The binder covered a patch of the bacterial folate-pathway enzyme 7,8-dihydroneopterin aldolase made up of a short helix, a proline-rich loop and the neighbouring strands. It was a helical minibinder of 92 residues. All structures and outcomes described here were computed, and none was measured.

Target sequence: MLATIHLKQLRFHGRHGVLPEEAVLGQPWIIDLDLVVDIAHAAATDDLAHTVNYAEVYSLCRDIVTGERFDLIEALANRILSAVLSAHPRVLSATITVHKPHVPIPGDHAGIALTTTLARS

Starting binder: GKLSPEEKKRKEIALYIYRLMHLYLYVKPNKEKYPELYELVMKARAKMRKDPLSVSDEEEDWKKLVKLKDKEVDLMFKLVDKQFEKYWKDYQ

Backbone model:
């Protein structure tokens, strides 16, 4: 029995970006994470030990976004996905969307985003 | 509400750096059109990297040059200032 756990619109402050001004200013980052998990055992037993603790995933994501620094949005995305899969063996596949709502492009827009998936081989 | 003197100072420093970032991105691919402005921008960015808290206390020669020499860059800053207000509200 496969299910997707959605962590929606996780908002953190981070200093990612290639420009020195981005490191000095910082900016909001928004993270969506979708985790594919086999829930059959947890659903049958009503036991937290047999599922993914989404509070732990939230904290891991927060610590990476607020505490680490990357030039590229691709590197940030890969770092989070790799950490989630490493820390949570029950996650079969994870999809992240990293939103950069205040990208330094003049215009009327909601920023940019990158979506990517990492699965166990 | 009303910003404290510290919050107002922090916002002024942030606005300066935000404008400098956008000016750099605009002028860099156009430096043959804006050679003097490019040099002033690069000097301002070097100062920002050394001491970001001091930038709001300086006369900015590049701001005077922009207003006198390039209406397109001045119009860009009107857009950038609107974007900064959205950024600042979201950041705070």
């Amino acid at each position: 029995m496969l299910a997707t756990i959605h962590l929606k619109q996780l908002r953190f402050h981070g200093r990612h970006g290639v420009l020195p001004e981005e490191a000095v200013l910082g900016q909001p980052w928004i993270i969506d994470l979708d985790l594919v998990v086999d829930i059959a055992h947890a659903a049958a037993t009503d036991d937290l030990a047999h599922t993914v603790n989404y509070a732990e995933v939230y904290s891991l994501c927060r610590d990476i976004v607020t505490g680490e620094r990357f030039d590229l949005i691709e590197a940030l995305a890969n770092r989070i996905l790799s950490a989630v899969l490493s820390a949570h063996p029950r996650v079969l596949s994870a999809t992240i969307t990293v939103h950069k709502p205040h990208v330094p492009i003049p215009g009327d827009h909601a920023g940019i985003a990158l979506t990517t998936t990492l699965a166990r081989s | 509400g009303k910003l404290s003197p510290e919050e107002k100072k922090r916002k002024e420093i942030a606005l300066y750096i935000y404008r400098l970032m956008h000016l750099y991105l605009y002028v860099k691919p156009n430096k043959e059109k804006y050679p003097e402005l490019y040099e002033l921008v690069m000097k301002a960015r070097a100062k920002m990297r050394k001491d970001p808290l001091s930038v709001s206390d300086e006369e900015e020669d590049w701001k005077k040059l922009v207003k006198l020499k390039d209406k397109e860059v001045d119009l860009m800053f009107k857009l950038v200032d609107k974007q900064f207000e959205k950024y600042w509200k979201d950041y705070q």

On the target, the helix ran from Pro20 to Leu25, just after Leu19, and the loop ran from His102 to His109. The binder met this surface mainly with its first, second and fourth helices. Each mutant of the binder was compared with the parent sequence, meaning the best design up to that point.

## Mutant 1

The mutations were leucine 20 to arginine, leucine 25 to phenylalanine and arginine 45 to leucine. In the first helix, Leu20 had grazed target Glu21 and Leu25 had rested against target Leu19 and Pro104. Arg45, in the second helix, had formed a salt bridge with Glu21.

When these were introduced, predicted binding declined sharply, and no reliable bound structure emerged. Leucine could not supply the salt bridge, a plausible cause that was not separated from the other changes.

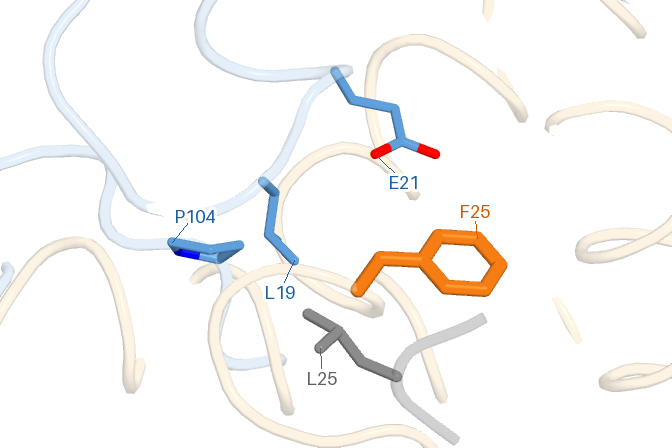
Leucine 25 to phenylalanine, laid onto the parent's pose near target Leu19, Glu21 and Pro104, with the old side chain gray, the new one orange and the target blue. Each close-up shows one of several predicted models, with close polar atoms joined by dashes; a bond that most other predictions lack is treated as absent in the text.

## Mutant 2

The only mutation was tyrosine 91 to serine, at the end of the fourth helix. Tyr91 had lain against target His13 and made a backbone hydrogen bond to it.

Carrying serine, the binder was predicted to interact more strongly than the parent sequence, and this mutant became the parent. Ser91 merely brushed target Pro28. The His13 contact was evidently dispensable, though the contacts did not explain the gain.

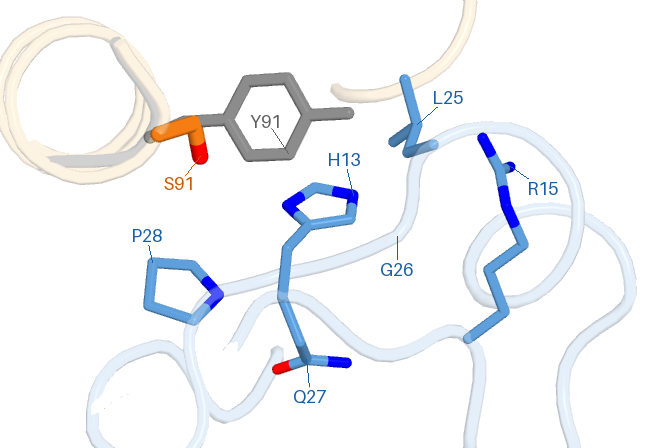
Tyrosine 91 to serine, with target His13, Gln27 and Pro28.

## Mutant 3

This mutant combined leucine 53 to glutamate, leucine 65 to isoleucine, methionine 76 to leucine and leucine 79 to isoleucine. Only Leu79, in the fourth helix, had consistently touched the target, at Pro106.

Predicted binding was better than that of the parent sequence, and all four mutations were carried forward. Ile79 kept the Pro106 contact and Leu76 joined it, while Glu53 and Ile65 stayed off the interface. A snugger nonpolar seat for the proline ring may have helped, but no mutation was tested alone.

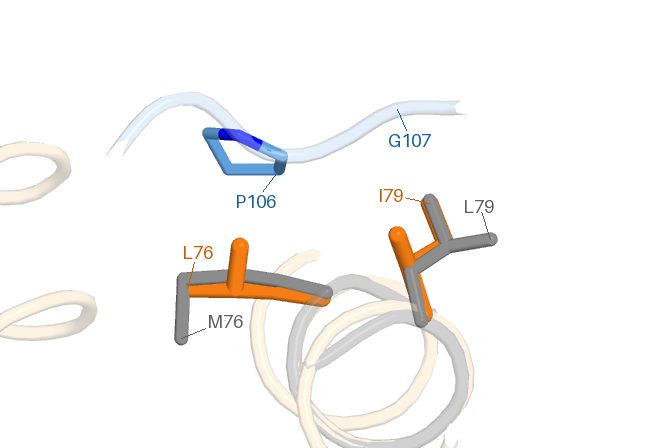
Leucine 79 to isoleucine and methionine 76 to leucine, beside target Pro106 and Gly107.

## Mutant 4

The mutations were tyrosine 18 to aspartate, tyrosine 24 to histidine, arginine 45 to tyrosine and arginine 49 to phenylalanine. Tyr18 had covered target Leu25, and Tyr24 had skimmed target Leu19. Arg45 had paired with target Glu21, and Arg49 had leaned on target Pro20.

With these in place, predicted binding fell steeply, and the binder could not be placed with confidence. Putting a carboxylate beside a leucine and removing the salt bridge were both likely liabilities.

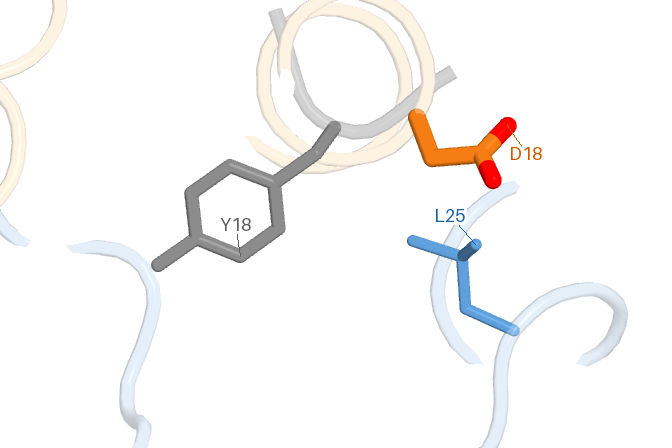
Tyrosine 18 to aspartate, laid onto the parent's pose beside target Leu25.

## Mutant 5

Histidine 22 to tyrosine altered a first-helix residue that had sat against target Pro104, Ile105 and Pro106.

Carrying tyrosine, the binder formed a predicted interaction that roughly matched that of the parent sequence, so histidine stayed. Tyr22 touched the same residues, suggesting that either ring could cover this nonpolar stretch.

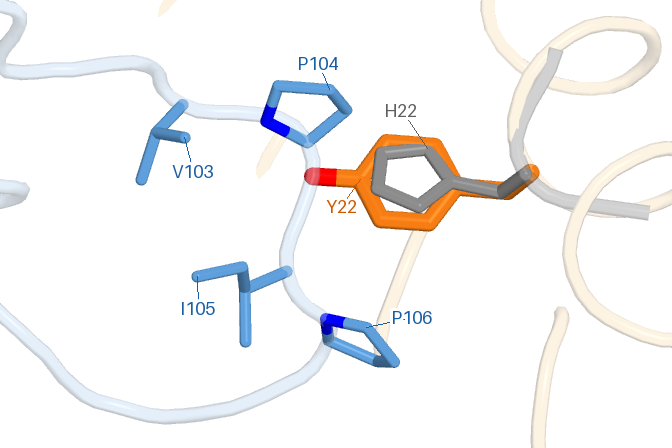
Histidine 22 to tyrosine, against target Pro104, Ile105 and Pro106.

## Mutant 6

The mutations were isoleucine 17 to tyrosine, leucine 76 to valine, glutamine 83 to aspartate and aspartate 90 to tyrosine. Ile17, in the first helix, had contacted target Glu21 and Leu25. In the fourth helix, Leu76 and Gln83 had touched target Pro106, Gln83 had hydrogen-bonded to the backbone of target Ile105 and Gly107, and Asp90 had hydrogen-bonded to target His102.

Modelled binding was far worse than the parent's. Tyr17 traded Glu21 for target Val24, and Tyr90 hydrogen-bonded to target Arg11 while touching Pro28 and Ile30. Binder residues 22, 76, 79 and 83 all lost Pro106, and Asp83 only grazed His102. The new contacts apparently could not make up for releasing the loop.

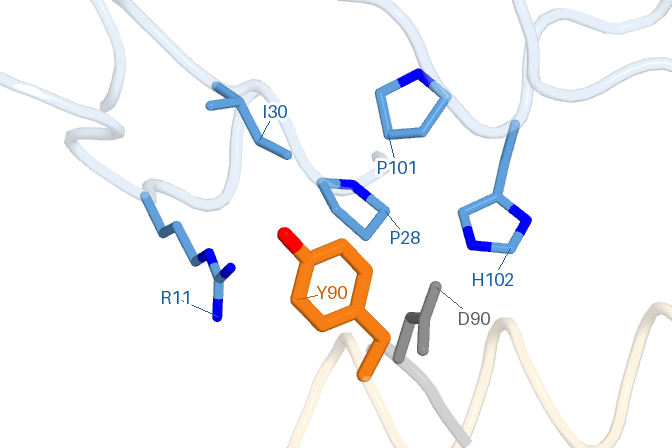
Aspartate 90 to tyrosine, with target Arg11, Pro28, Ile30 and His102.

## Mutant 7

This mutant combined isoleucine 17 to valine, tyrosine 24 to arginine, isoleucine 79 to threonine and aspartate 90 to glutamate. The old residues had touched, respectively, target Glu21 and Leu25, Leu19 (lightly), Pro106 and His102.

When these were introduced, predicted binding dropped greatly. Val17 kept its partners and added target Val24, Arg24 settled against Leu19, and Glu90 still hydrogen-bonded to His102. Binder Arg45 and Val55 also gained contacts on the target helix. However, Thr79 left Pro106, and binder Leu25 lost target Leu19 and Pro104. Those nonpolar losses probably outweighed the gains.

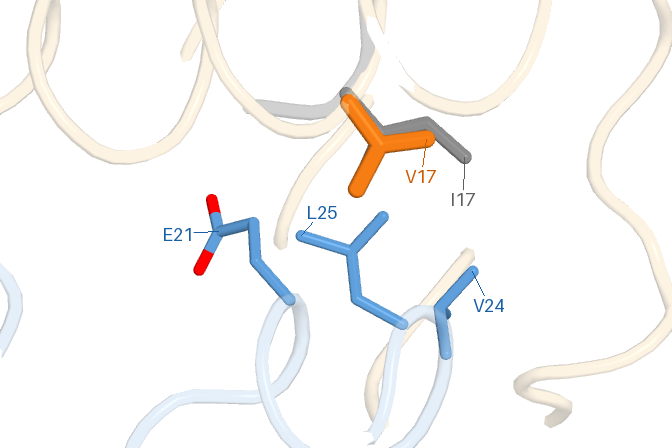
Isoleucine 17 to valine, beside target Glu21, Val24 and Leu25.

## Mutant 8

The mutations were methionine 21 to tyrosine, histidine 22 to arginine, glutamine 83 to phenylalanine and tyrosine 87 to leucine. Met21 had spanned target Leu19, Glu21 and Pro104, while His22 and Gln83 had held the target loop. Tyr87 had hydrogen-bonded to the backbone of target Leu25 and Gly26 and lain against Gln27, Pro28 and His102.

Carrying these, the binder had a much weaker predicted interaction and no dependable placement. Neither phenylalanine nor leucine has a side chain that can replace those hydrogen bonds, which may have contributed.

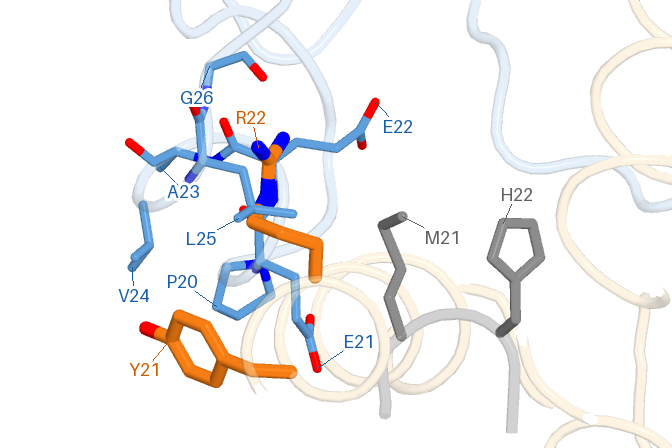
Histidine 22 to arginine and methionine 21 to tyrosine, laid onto the parent's pose near target Pro20 through Gly26.

## Mutant 9

Isoleucine 17 to glutamine was made alone, replacing a side chain that had lain against target Glu21 and Leu25.

Predicted binding was far worse than that of the parent sequence. Gln17 kept Leu25 but lost Glu21. The position appeared to need a nonpolar side chain fitted against the target helix, a role poorly suited to a flexible amide.

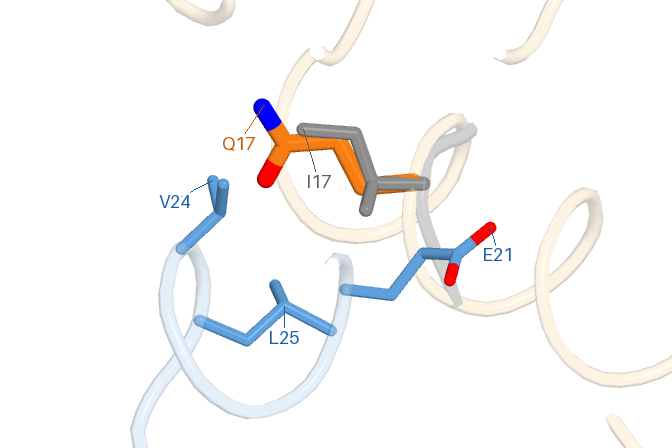
Isoleucine 17 to glutamine, beside target Glu21, Val24 and Leu25.

## Mutant 10

The mutations were isoleucine 13 to threonine, histidine 22 to phenylalanine and lysine 69 to serine. Only His22 had been in regular contact with the target, along Pro104, Ile105 and Pro106.

When these were introduced, predicted binding improved, and all three passed into the parent sequence. Phe22 covered the same residues, while Thr13 and Ser69 made no lasting contact. A wholly nonpolar ring might suit this stretch better than histidine or tyrosine, although the other two mutations could have been responsible.

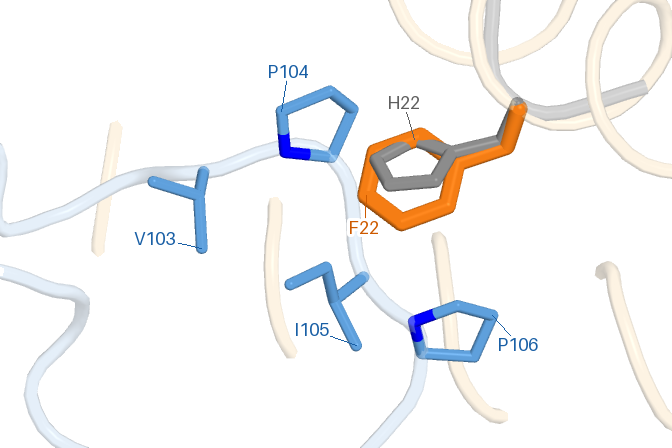
Histidine 22 to phenylalanine, against target Pro104, Ile105 and Pro106.

## Mutant 11

This mutant combined isoleucine 17 to alanine, phenylalanine 22 to tyrosine, lysine 31 to proline and glutamine 83 to lysine. Ile17 had contacted target Glu21 and Leu25, Phe22 and Gln83 had held the target loop, and Lys31 had sat in a binder loop off the interface.

Carrying these, the binder was predicted to interact far more weakly. Ala17 lost Glu21, Tyr22 lost target Ile105, and Lys83 kept only the hydrogen bond to target Gly107. Binder Leu76 and Ile79 slipped off target Pro106, and binder Pro52 left target Val24. The grip seemed to loosen on helix and loop alike.

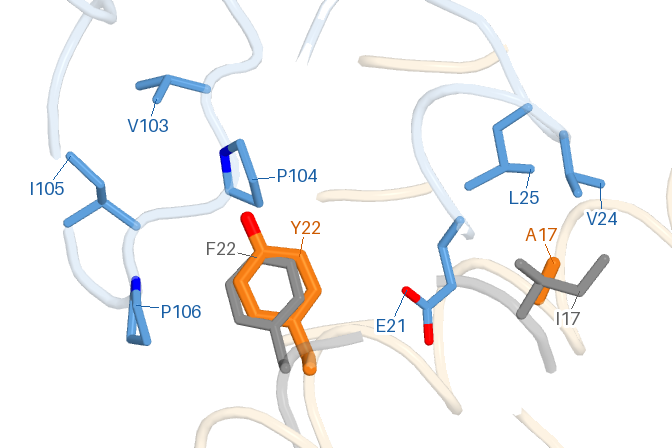
Phenylalanine 22 to tyrosine and isoleucine 17 to alanine, with target Glu21, Leu25 and Pro104 through Pro106.

## Mutant 12

The mutations were leucine 25 to lysine, arginine 49 to lysine, glutamine 83 to methionine and lysine 86 to arginine. Leu25 had touched target Leu19 and Pro104, and Arg49 target Pro20. Gln83 had hydrogen-bonded to the target loop's backbone, and Lys86 had formed a salt bridge with target Asp108.

Computed binding was much poorer than the parent's, with no trustworthy bound arrangement. A charge at nonpolar position 25 and the loss of the Gln83 amide were likelier causes than the two swaps that preserved charge.

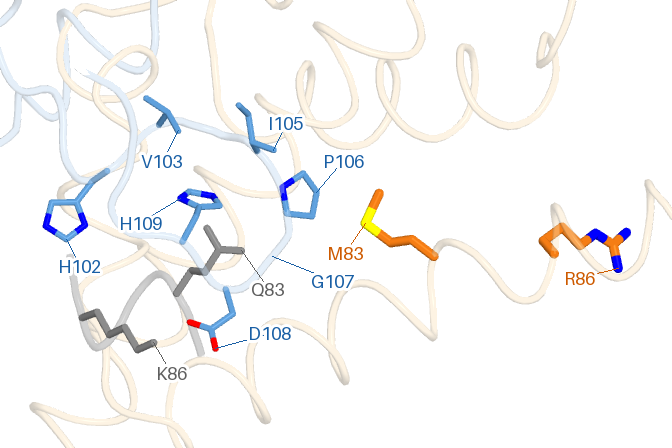
Glutamine 83 to methionine and lysine 86 to arginine, laid onto the parent's pose near target Ile105 through Asp108.

## Mutant 13

The mutations were alanine 14 to leucine, methionine 21 to phenylalanine and arginine 45 to tryptophan. Ala14 had just reached target Leu25, Met21 had spanned target Leu19, Glu21 and Pro104, and Arg45 had paired with Glu21.

With these introduced, predicted binding declined sharply, and the binder's position was uncertain. Added bulk may have crowded the target helix, and tryptophan could not provide the salt bridge.

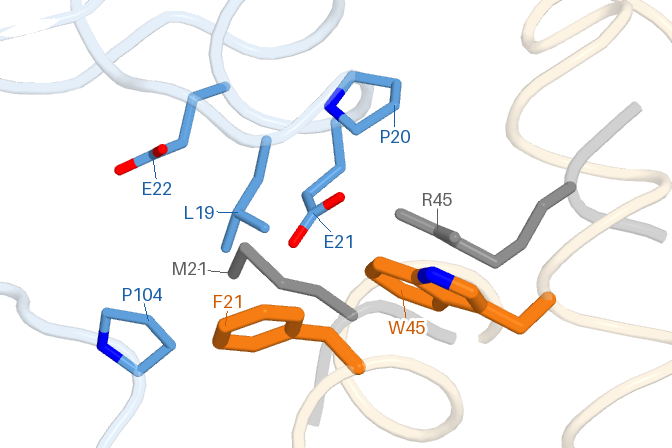
Methionine 21 to phenylalanine and arginine 45 to tryptophan, with target Leu19, Pro20, Glu21 and Pro104.

## Mutant 14

This mutant combined phenylalanine 22 to tyrosine, leucine 25 to phenylalanine, proline 52 to threonine and aspartate 90 to asparagine. The old residues had touched, respectively, target Pro104 through Pro106, Leu19 and Pro104, Val24 and His102.

Carrying these, the binder formed a far weaker predicted interaction. Tyr22, Phe25 and Asn90 all preserved their contacts, but Thr52 lost Val24 and binder Ile79 lost Pro106. A larger ring at 25 may have shifted the fit, though the contacts only partly explained so large a drop.

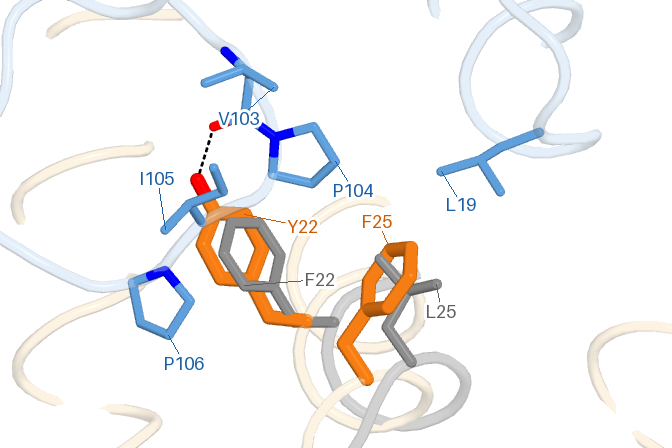
Phenylalanine 22 to tyrosine and leucine 25 to phenylalanine, with target Leu19 and Pro104 through Pro106.

## Mutant 15

The mutations were leucine 25 to methionine, arginine 45 to tyrosine and methionine 48 to arginine. Leu25 had touched target Leu19 and Pro104, and Arg45 had paired with target Glu21. Met48, in the second helix, had covered target Pro20, Glu21 and Val24.

Predicted binding was far worse than that of the parent sequence. Met25 kept its contacts, Tyr45 lay against Leu19 and Pro20, and binder Tyr24 closed in on Leu19. Arg48 only skimmed Pro20 and Glu21, and binder Pro52 lost Val24. The cost probably came from losing both the salt bridge and the cover over Val24.

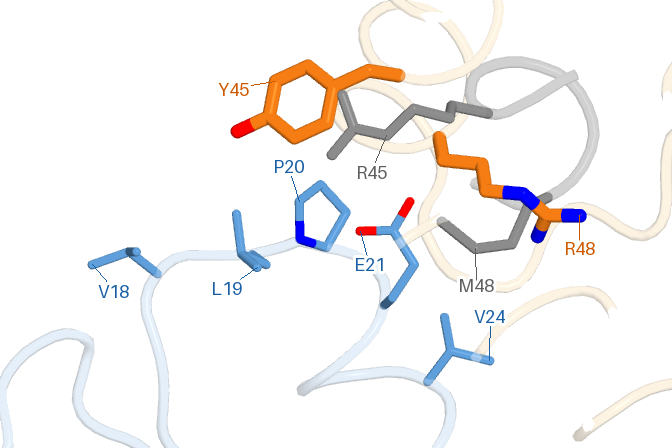
Arginine 45 to tyrosine and methionine 48 to arginine, with target Leu19, Pro20, Glu21 and Val24.

## Mutant 16

The mutations, all in the fourth helix, were leucine 76 to isoleucine, glutamine 83 to isoleucine and tyrosine 87 to alanine. Leu76 and Gln83 had touched target Pro106, and Gln83 and Tyr87 had both hydrogen-bonded to the target's backbone.

When these were introduced, predicted binding fell steeply, and no credible complex was obtained. As in mutant 8, removing both polar side chains probably left this helix poorly anchored.

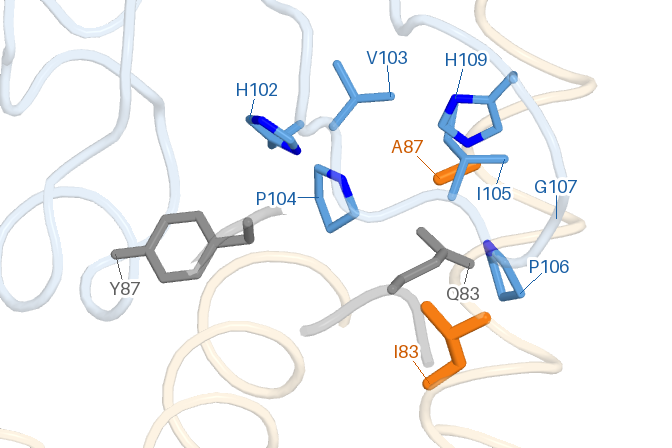
Tyrosine 87 to alanine and glutamine 83 to isoleucine, laid onto the parent's pose near target His102 through Gly107.

## The resulting design

The best design was mutant 10, which also carried the mutations of mutants 2 and 3. Its interface was confidently modelled, and its predicted binding was far better than that of the starting binder.

Final binder: GKLSPEEKKRKETALYIYRLMFLYLYVKPNKEKYPELYELVMKARAKMRKDPESVSDEEEDWKKIVKLSDKEVDLLFKIVDKQFEKYWKDSQ

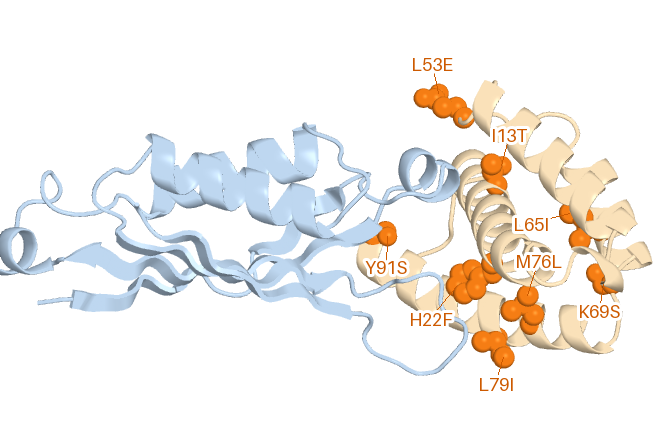
The whole final complex, with the target pale blue, the binder pale orange and the side chains that differ from the start as orange spheres.

The predictions favored nonpolar cover over both the target's helix and its loop. On the helix side, binder Ile17, Tyr18, Met48 and Pro52 together covered target Pro20, Glu21, Val24 and Leu25. Binder Met21 and Leu25 bridged target Leu19 and Pro104. On the loop, a ring at binder position 22, phenylalanine in the best design, lay along Pro104 through Pro106, and aliphatic residues at 76 and 79 seated Pro106.

They also favored keeping the polar anchors. Binder Gln83 and Tyr87 hydrogen-bonded to the target's backbone, Arg45 and Lys86 paired with target Glu21 and Asp108, and Asp90 hydrogen-bonded to target His102. At position 91, serine was preferred to tyrosine.

The clearest thing to avoid was glutamine in place of Ile17, the only large predicted loss traced to a single mutation. Combined mutations gave less direct evidence against charges at 18, 25 or 48, aromatic bulk at 21 or 25, and replacing Arg45, Gln83 or Tyr87. New contacts elsewhere did not rescue predicted binding in mutants that had loosened their hold on target Pro106 or Val24.